# Designing a minibinder against an ASCH domain

The target was an ASCH domain-containing protein from Bdellovibrionales.

Target sequence: MKIGLYLDQVAMHILNRGIFVSCEPVDRIESAQPGLVDERLSEVGMVYLVCDTEKEIQGKAKLTDAFITTYGDPDPIMLEHMGFKDKPERFKTEYAGLFKHQFPEDPLMDETELFVCIYEPVKDS

Starting binder: MSELEKVLKSVKELSKELAEKYFNGEITEEFLDEVFKKLREFRKEHEEVVEKMKKEKNVDEELIKEVISALRMLGNSLMFVAFEYKQEQEQ

Folding the sequences together gives this model.
Amino acid sequence: MKIGLYLDQVAMHILNRGIFVSCEPVDRIESAQPGLVDERLSEVGMVYLVCDTEKEIQGKAKLTDAFITTYGDPDPIMLEHMGFKDKPERFKTEYAGLFKHQFPEDPLMDETELFVCIYEPVKDS
Amino acid sequence: MSELEKVLKSVKELSKELAEKYFNGEITEEFLDEVFKKLREFRKEHEEVVEKMKKEKNVDEELIKEVISALRMLGNSLMFVAFEYKQEQEQ
């Protein structure tokens, strides 16, 4: 079991609904935290201790999948879990619009790689 | 309190404010725009402070990573809330 899935209150709520999905450009993750993408890819199937922003343990989550897709041809599994099942063009429009609000000087391109992690809560026994 | 500690505190407060509005059903387009703006400002401030720390050779690597993690988490949560808001407006 691994310590280090730090979630804020919104993310904790999402996880507790059954699935938490993160989706971020590979280059932004690697610029901020080099090696994290490879680490997560090697950790599929691992269980994490979930901590809040005050570093208090709140539960457990399993990394059930991790993969790289592209903005231009987004993976159907990612789309489904993000609420865009069978709607790749709507994902692309909405994701790019919101991403531009965060990073107005760094537009998404069709070849932009997105790193996706999918977590499920683990009930304590 | 260091400059990075102040940034971290501000990011955590914004995360809490986003969560409170979200759980109370009080999300508006204007509020989301404000959060996006503040997040951009905090990212810029973080970059400026880190650059200053590097030039002064006074680098606290663990605090830098902690602020990065808080910013990435808030960014992800903000995207989720904004997606949900837009989908609700279309129903």
């Amino acid at each position: 079991m691994k310590i280090g899935l730090y979630l804020d209150q919104v993310a904790m709520h999402i996880l507790n609904r059954g699935i938490f999905v993160s989706c971020e450009p590979v280059d932004r993750i690697e610029s901020a935290q080099p090696g994290l993408v490879d680490e997560r890819l090697s950790e599929v199937g691992m269980v994490y201790l979930v901590c809040d922003t005050e570093k208090e343990i709140q539960g457990k989550a399993k990394l059930t999948d991790a993969f790289i897709t592209t903005y231009g041809d987004p993976d159907p599994i990612m789309l489904e879990h993000m609420g865009f099942k069978d709607k790749p063009e709507r994902f692309k429009t909405e994701y790019a619009g919101l991403f531009k609000h965060q990073f107005p000087e760094d537009p998404l391109m069709d070849e932009t790689e997105l790193f996706v992690c999918i977590y499920e809560p683990v009930k304590d026994s | 309190m260091s400059e990075l500690e102040k940034v971290l505190k501000s990011v955590k407060e914004l995360s809490k404010e986003l969560a409170e509005k979200y759980f109370n059903g009080e999300i508006t387009e204007e509020f989301l725009d404000e959060v996006f703006k503040k997040l951009r400002e905090f990212r810029k401030e973080h970059e400026e402070v880190v650059e200053k720390m590097k030039k002064e050779k006074n680098v606290d690597e663990e605090l830098i990573k902690e602020v990065i993690s808080a910013l990435r988490m808030l960014g992800n949560s903000l995207m989720f809330v904004a997606f949900e808001y837009k989908q609700e407006q279309e129903q």

The structures and binding effects described here, however plausible, were computed rather than measured.

## The long face of binder helix 3

After R43M, E66R, R72K and L74I, the first mutant was predicted to hold the target more loosely than the parent sequence. Binder positions 43 and 72 lost hydrogen bonds to target Q102 and Q33, although K72 kept the salt bridge with target E24. Binder R66 put a positive charge beside target K55, replacing an attraction with a likely repulsion.

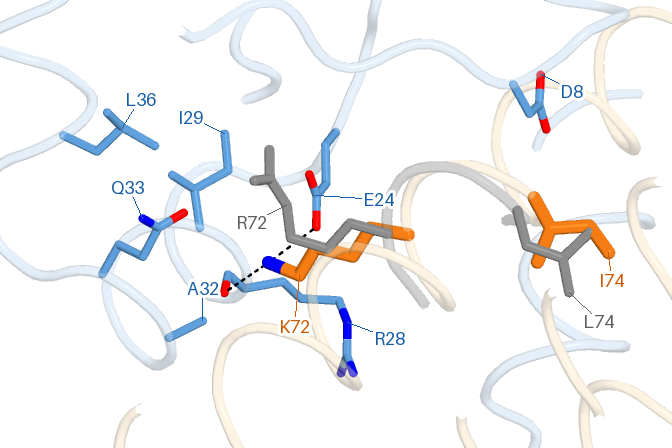
R72K and L74I near target D8, E24 and Q33, with old side chains gray, new ones orange and target residues blue. In every panel, a dashed line is a polar contact in that particular model; the text goes by what most predictions agree on, which may be fewer bonds.

The combination of S15I, A19V, R40Q and F83D was probably a far worse binder. Binder F83 had nestled among target M82, F84, E94, Y95 and L98. Aspartate kept only the L98 contact and brought its charge close to E94. On helix 2, binder Q40 also lacked arginine's hydrogen bond to the backbone of target H101.

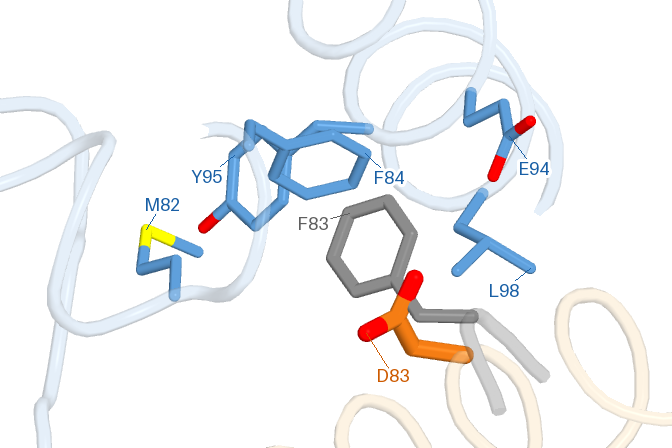
F83D among target M82, F84, E94, Y95 and L98.

Together, K12E, R40K, R72A and S77E appeared to impair predicted binding severely. No reliable bound arrangement emerged, so the new contacts were unknown. The original residues had all made hydrogen bonds, and a glutamate replacing binder S77 may have been repelled by the serine's partner, target D8.

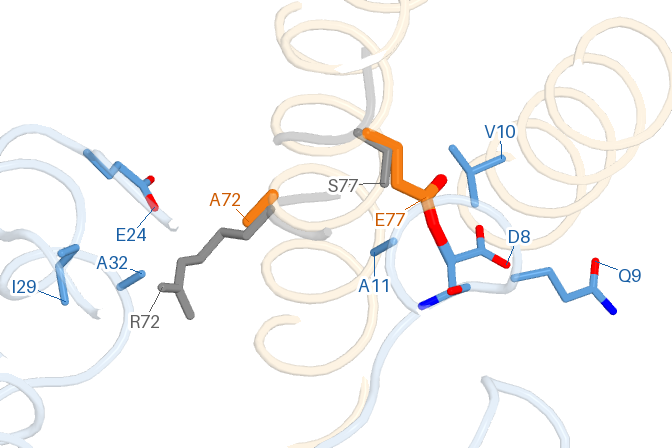
S77E and R72A with target D8, V10 and E24.

With F83E alone, the modelled grip was looser than that of the parent sequence. Glutamate still touched target F84 and E94 but lost M82, Y95 and L98. Like aspartate before it, it set an acid against E94, suggesting that this largely hydrophobic pocket suited an uncharged ring.

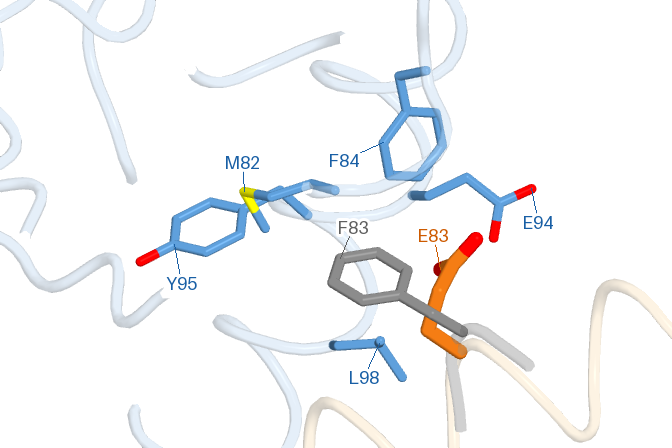
F83E beside target F84, E94, Y95 and L98.

## The edges of the interface

The mutant carrying K12A, Y22A, E66H and M73L was a worse binder by prediction. On helix 1, binder A12 lost the hydrogen bond to the backbone of target T53, and A22 no longer reached target H13. Binder H66 took up a bond to T53 but gave up the K55 salt bridge, while binder L73 traded target D8 for Y6.

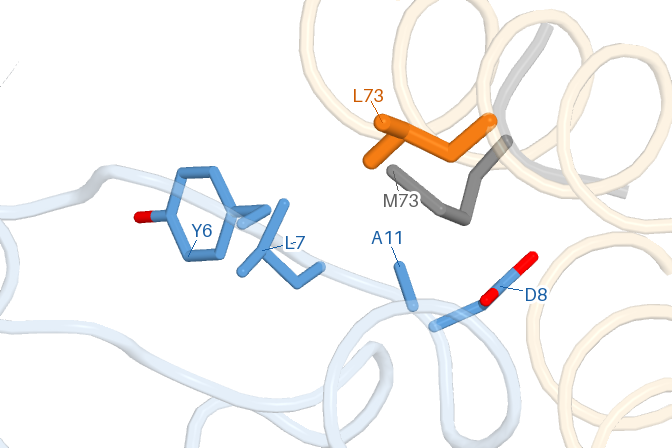
M73L near target Y6, L7 and D8.

E66Q appeared to have no effect on computed binding. Binder Q66 only grazed target K55, so the salt bridge seemed dispensable, perhaps because water competes well for charges at an interface's edge.

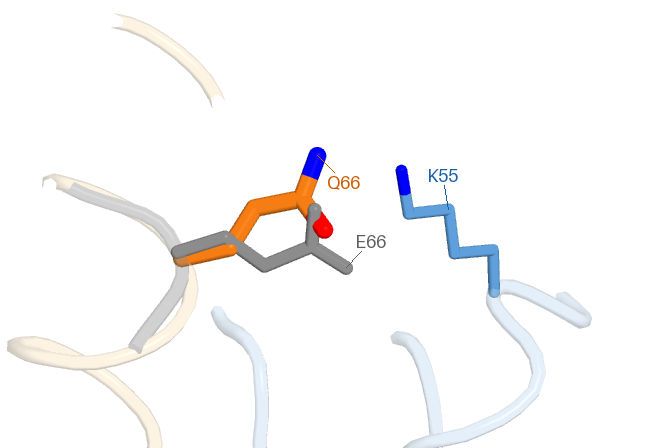
E66Q beside target K55.

After R43Y, N76H, A82G and E90G, the binder was expected to hold on about as tightly as the parent sequence. Binder H76 gained a hydrogen bond to target E24, while Y43 lacked the one to target Q102. The glycines gave up most of the packing on target L98 and the salt bridge with target R90. Gains and losses may have cancelled.

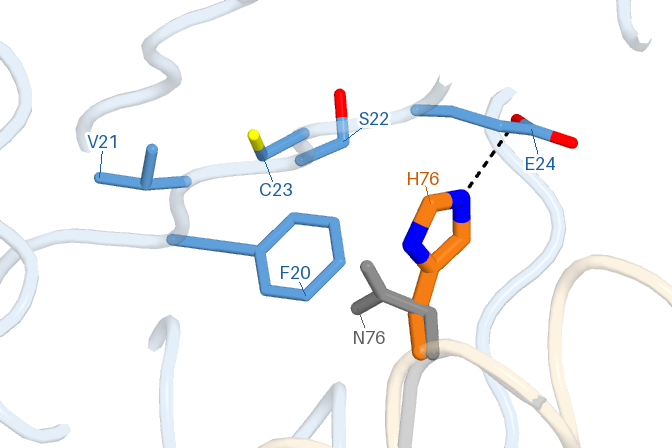
N76H near target F20, S22 and E24.

## The middle of binder helix 3

S77N probably made a worse binder. Asparagine still lay against target V10 but lost serine's hydrogen bond to target D8, and binder V81 slipped off V10. The larger amide may have fitted this close approach poorly.

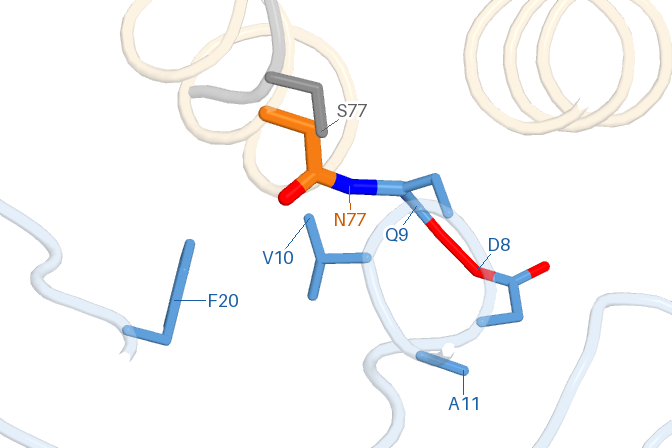
S77N near target D8 and V10.

N76T appeared to improve predicted binding. Threonine kept the contact with target S22 and added one with F20, plausibly through its methyl group. Nearby, binder M73 reached target A11, and binder F80 reached target F20 and V21, suggesting a snugger hydrophobic patch. This mutant became the parent sequence.

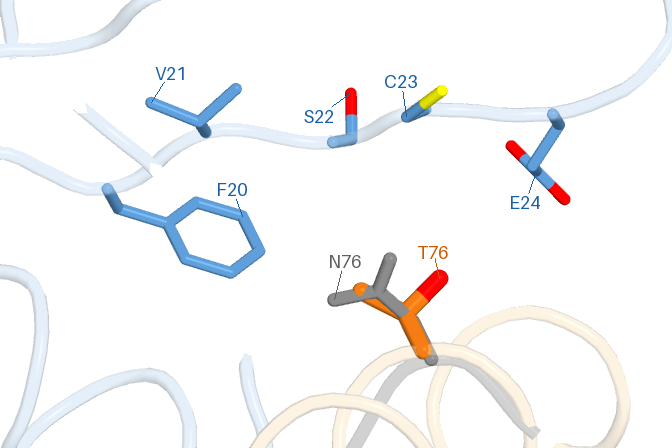
N76T beside target F20, V21 and S22.

After M73I, S77A, F80Y and K86L, the modelled hold was about as tight as that of the new parent sequence. The hydroxyl of binder Y80 allowed a hydrogen bond to the backbone of target V21, and binder L86 settled against target E94 and L98. In exchange, binder A77 lost the bond to target D8, and I73 lost target Y6 and A11.

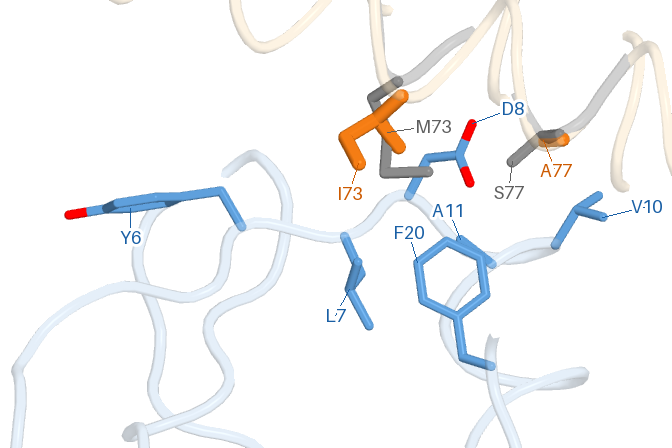
M73I and S77A near target L7, D8, V10 and A11.

A70L with M73I, F80Y and K86L was probably a better binder. Y80 and L86 made the same contacts as before, but binder I73 now lay against target L7, D8, A11 and F20. The retained binder S77 kept its bond to D8 and added one to the backbone of A11. Binder L70 merely brushed target T53, so keeping the serine seemed the likelier difference from the previous mutant, though neither change was isolated. All four swaps were carried into the parent sequence.

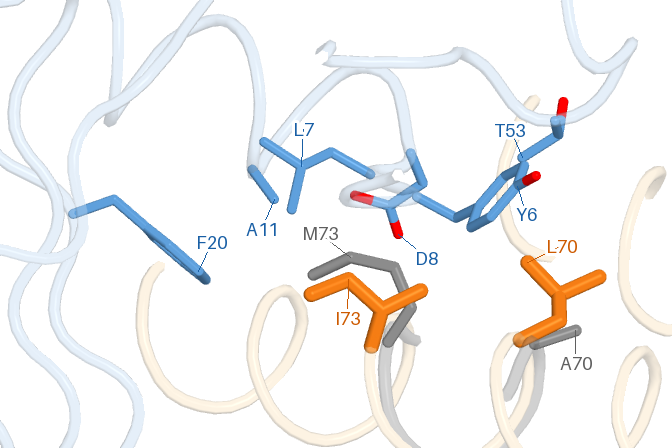
M73I and A70L near target L7, A11, F20 and T53.

## Binder helix 1 and the ends of helix 3

E66D, L74G, M79E and Q87E together appeared to leave predicted binding unchanged. Binder D66 preserved the salt bridge with target K55, and positions 74 and 87 had hardly engaged the target anyway. Binder E79 lost methionine's packing on target Y95 but formed a hydrogen bond to Q102, perhaps compensating for the one that binder G75 lost.

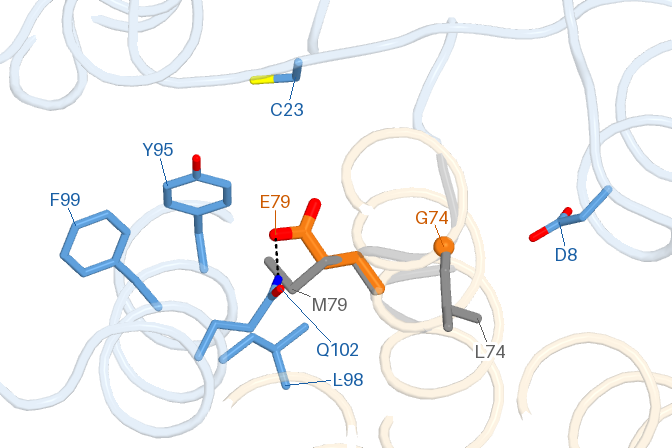
M79E and L74G near target D8, Y95, L98 and Q102.

After L18K, Y22W, D33E and E84A, the binder was predicted to hold on far more loosely than the parent sequence. Binder W22 kept target V10 but lost H13, and binder A84 could not form glutamate's salt bridge with target R17. A new bridge from binder K18 to target D8 evidently did not make up for the losses.

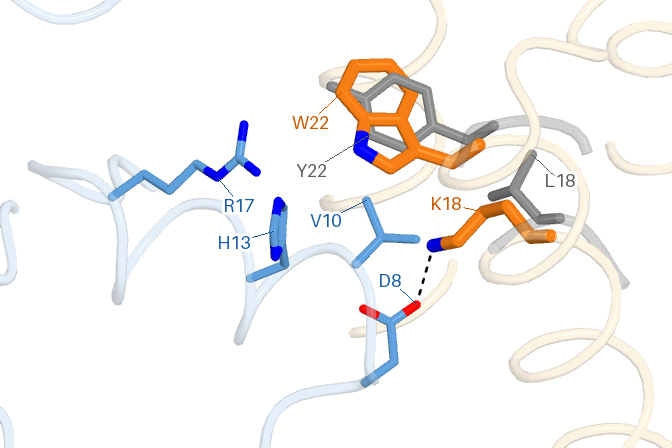
Y22W and L18K near target D8, V10 and H13.

E90D was probably a neutral change. The binder's shorter acid still paired with target R90 and no longer sat close to target E94, but easing that repulsion brought no clear gain.

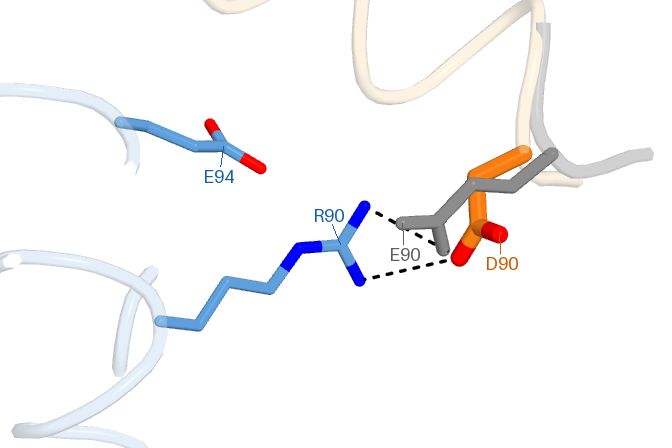
Binder E90D beside target R90 and E94.

Y22N, S69T, T76G and L86E appeared to weaken computed binding greatly. Binder N22 left target V10 and H13, G76 left target F20, and E86 gave up leucine's packing on target L98 and E94. Binder T69 gained contact with target Q33, but the combined loss of hydrophobic surface, and perhaps glycine's loosening of the helix, seemed to outweigh it.

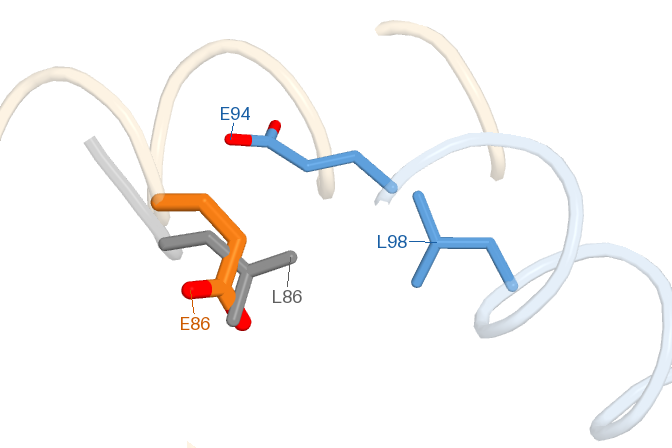
L86E near target E94 and L98.

After S15R alone, the modelled hold was far looser than that of the parent sequence. Binder S15 had formed a hydrogen bond to target D8. Arginine lay against D8 without forming a salt bridge and bonded to target T53 instead, while binder V81 lost target V10. These contacts did not fully explain so large a drop, though crowding was a possible cause.

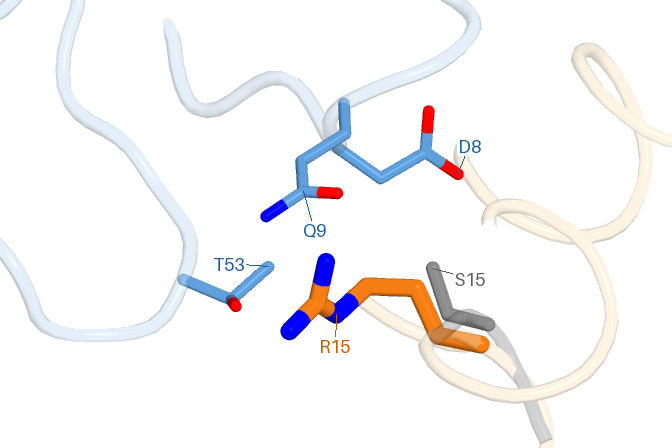
S15R near target D8, Q9 and T53.

## The interface as a whole

The best design carried A70L, M73I, N76T, F80Y and K86L. It was predicted to bind far better than the starting binder, with a confidently modelled interface.

Final binder: MSELEKVLKSVKELSKELAEKYFNGEITEEFLDEVFKKLREFRKEHEEVVEKMKKEKNVDEELIKEVISLLRILGTSLMYVAFEYLQEQEQ

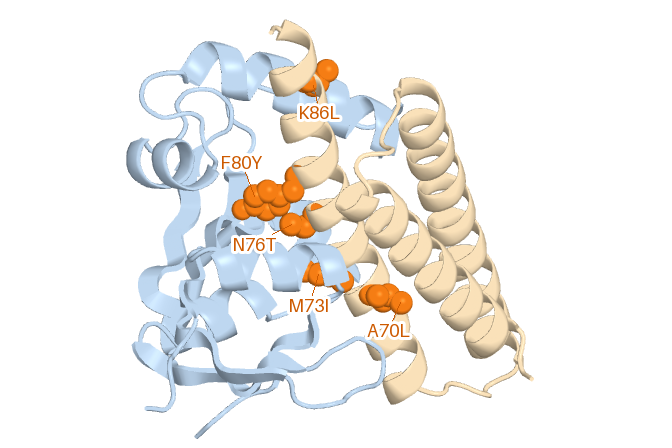
The final complex, with the target pale blue, the binder pale orange and side chains that differ from the start as orange spheres.

The predictions favored a binder whose third helix covered the target's hydrophobic patches. They preferred phenylalanine at binder position 83, among target F84, Y95 and L98, and threonine at 76, against target F20. Binder I73, Y80 and L86 extended this packing, although their benefit appeared only as part of a group. Near target D8, the models favored small serines at binder positions 15 and 77.

Binder Y22, R40, R72 and E84, which met target H13, H101, E24 and R17 respectively, seemed worth keeping, though they were changed only alongside other swaps. The edges were more forgiving, accepting glutamine at binder position 66 and aspartate at 90. The predictions argued against an acid at binder position 83, arginine at 15, larger polar residues at 77, and stripping several hydrophobic contacts at once.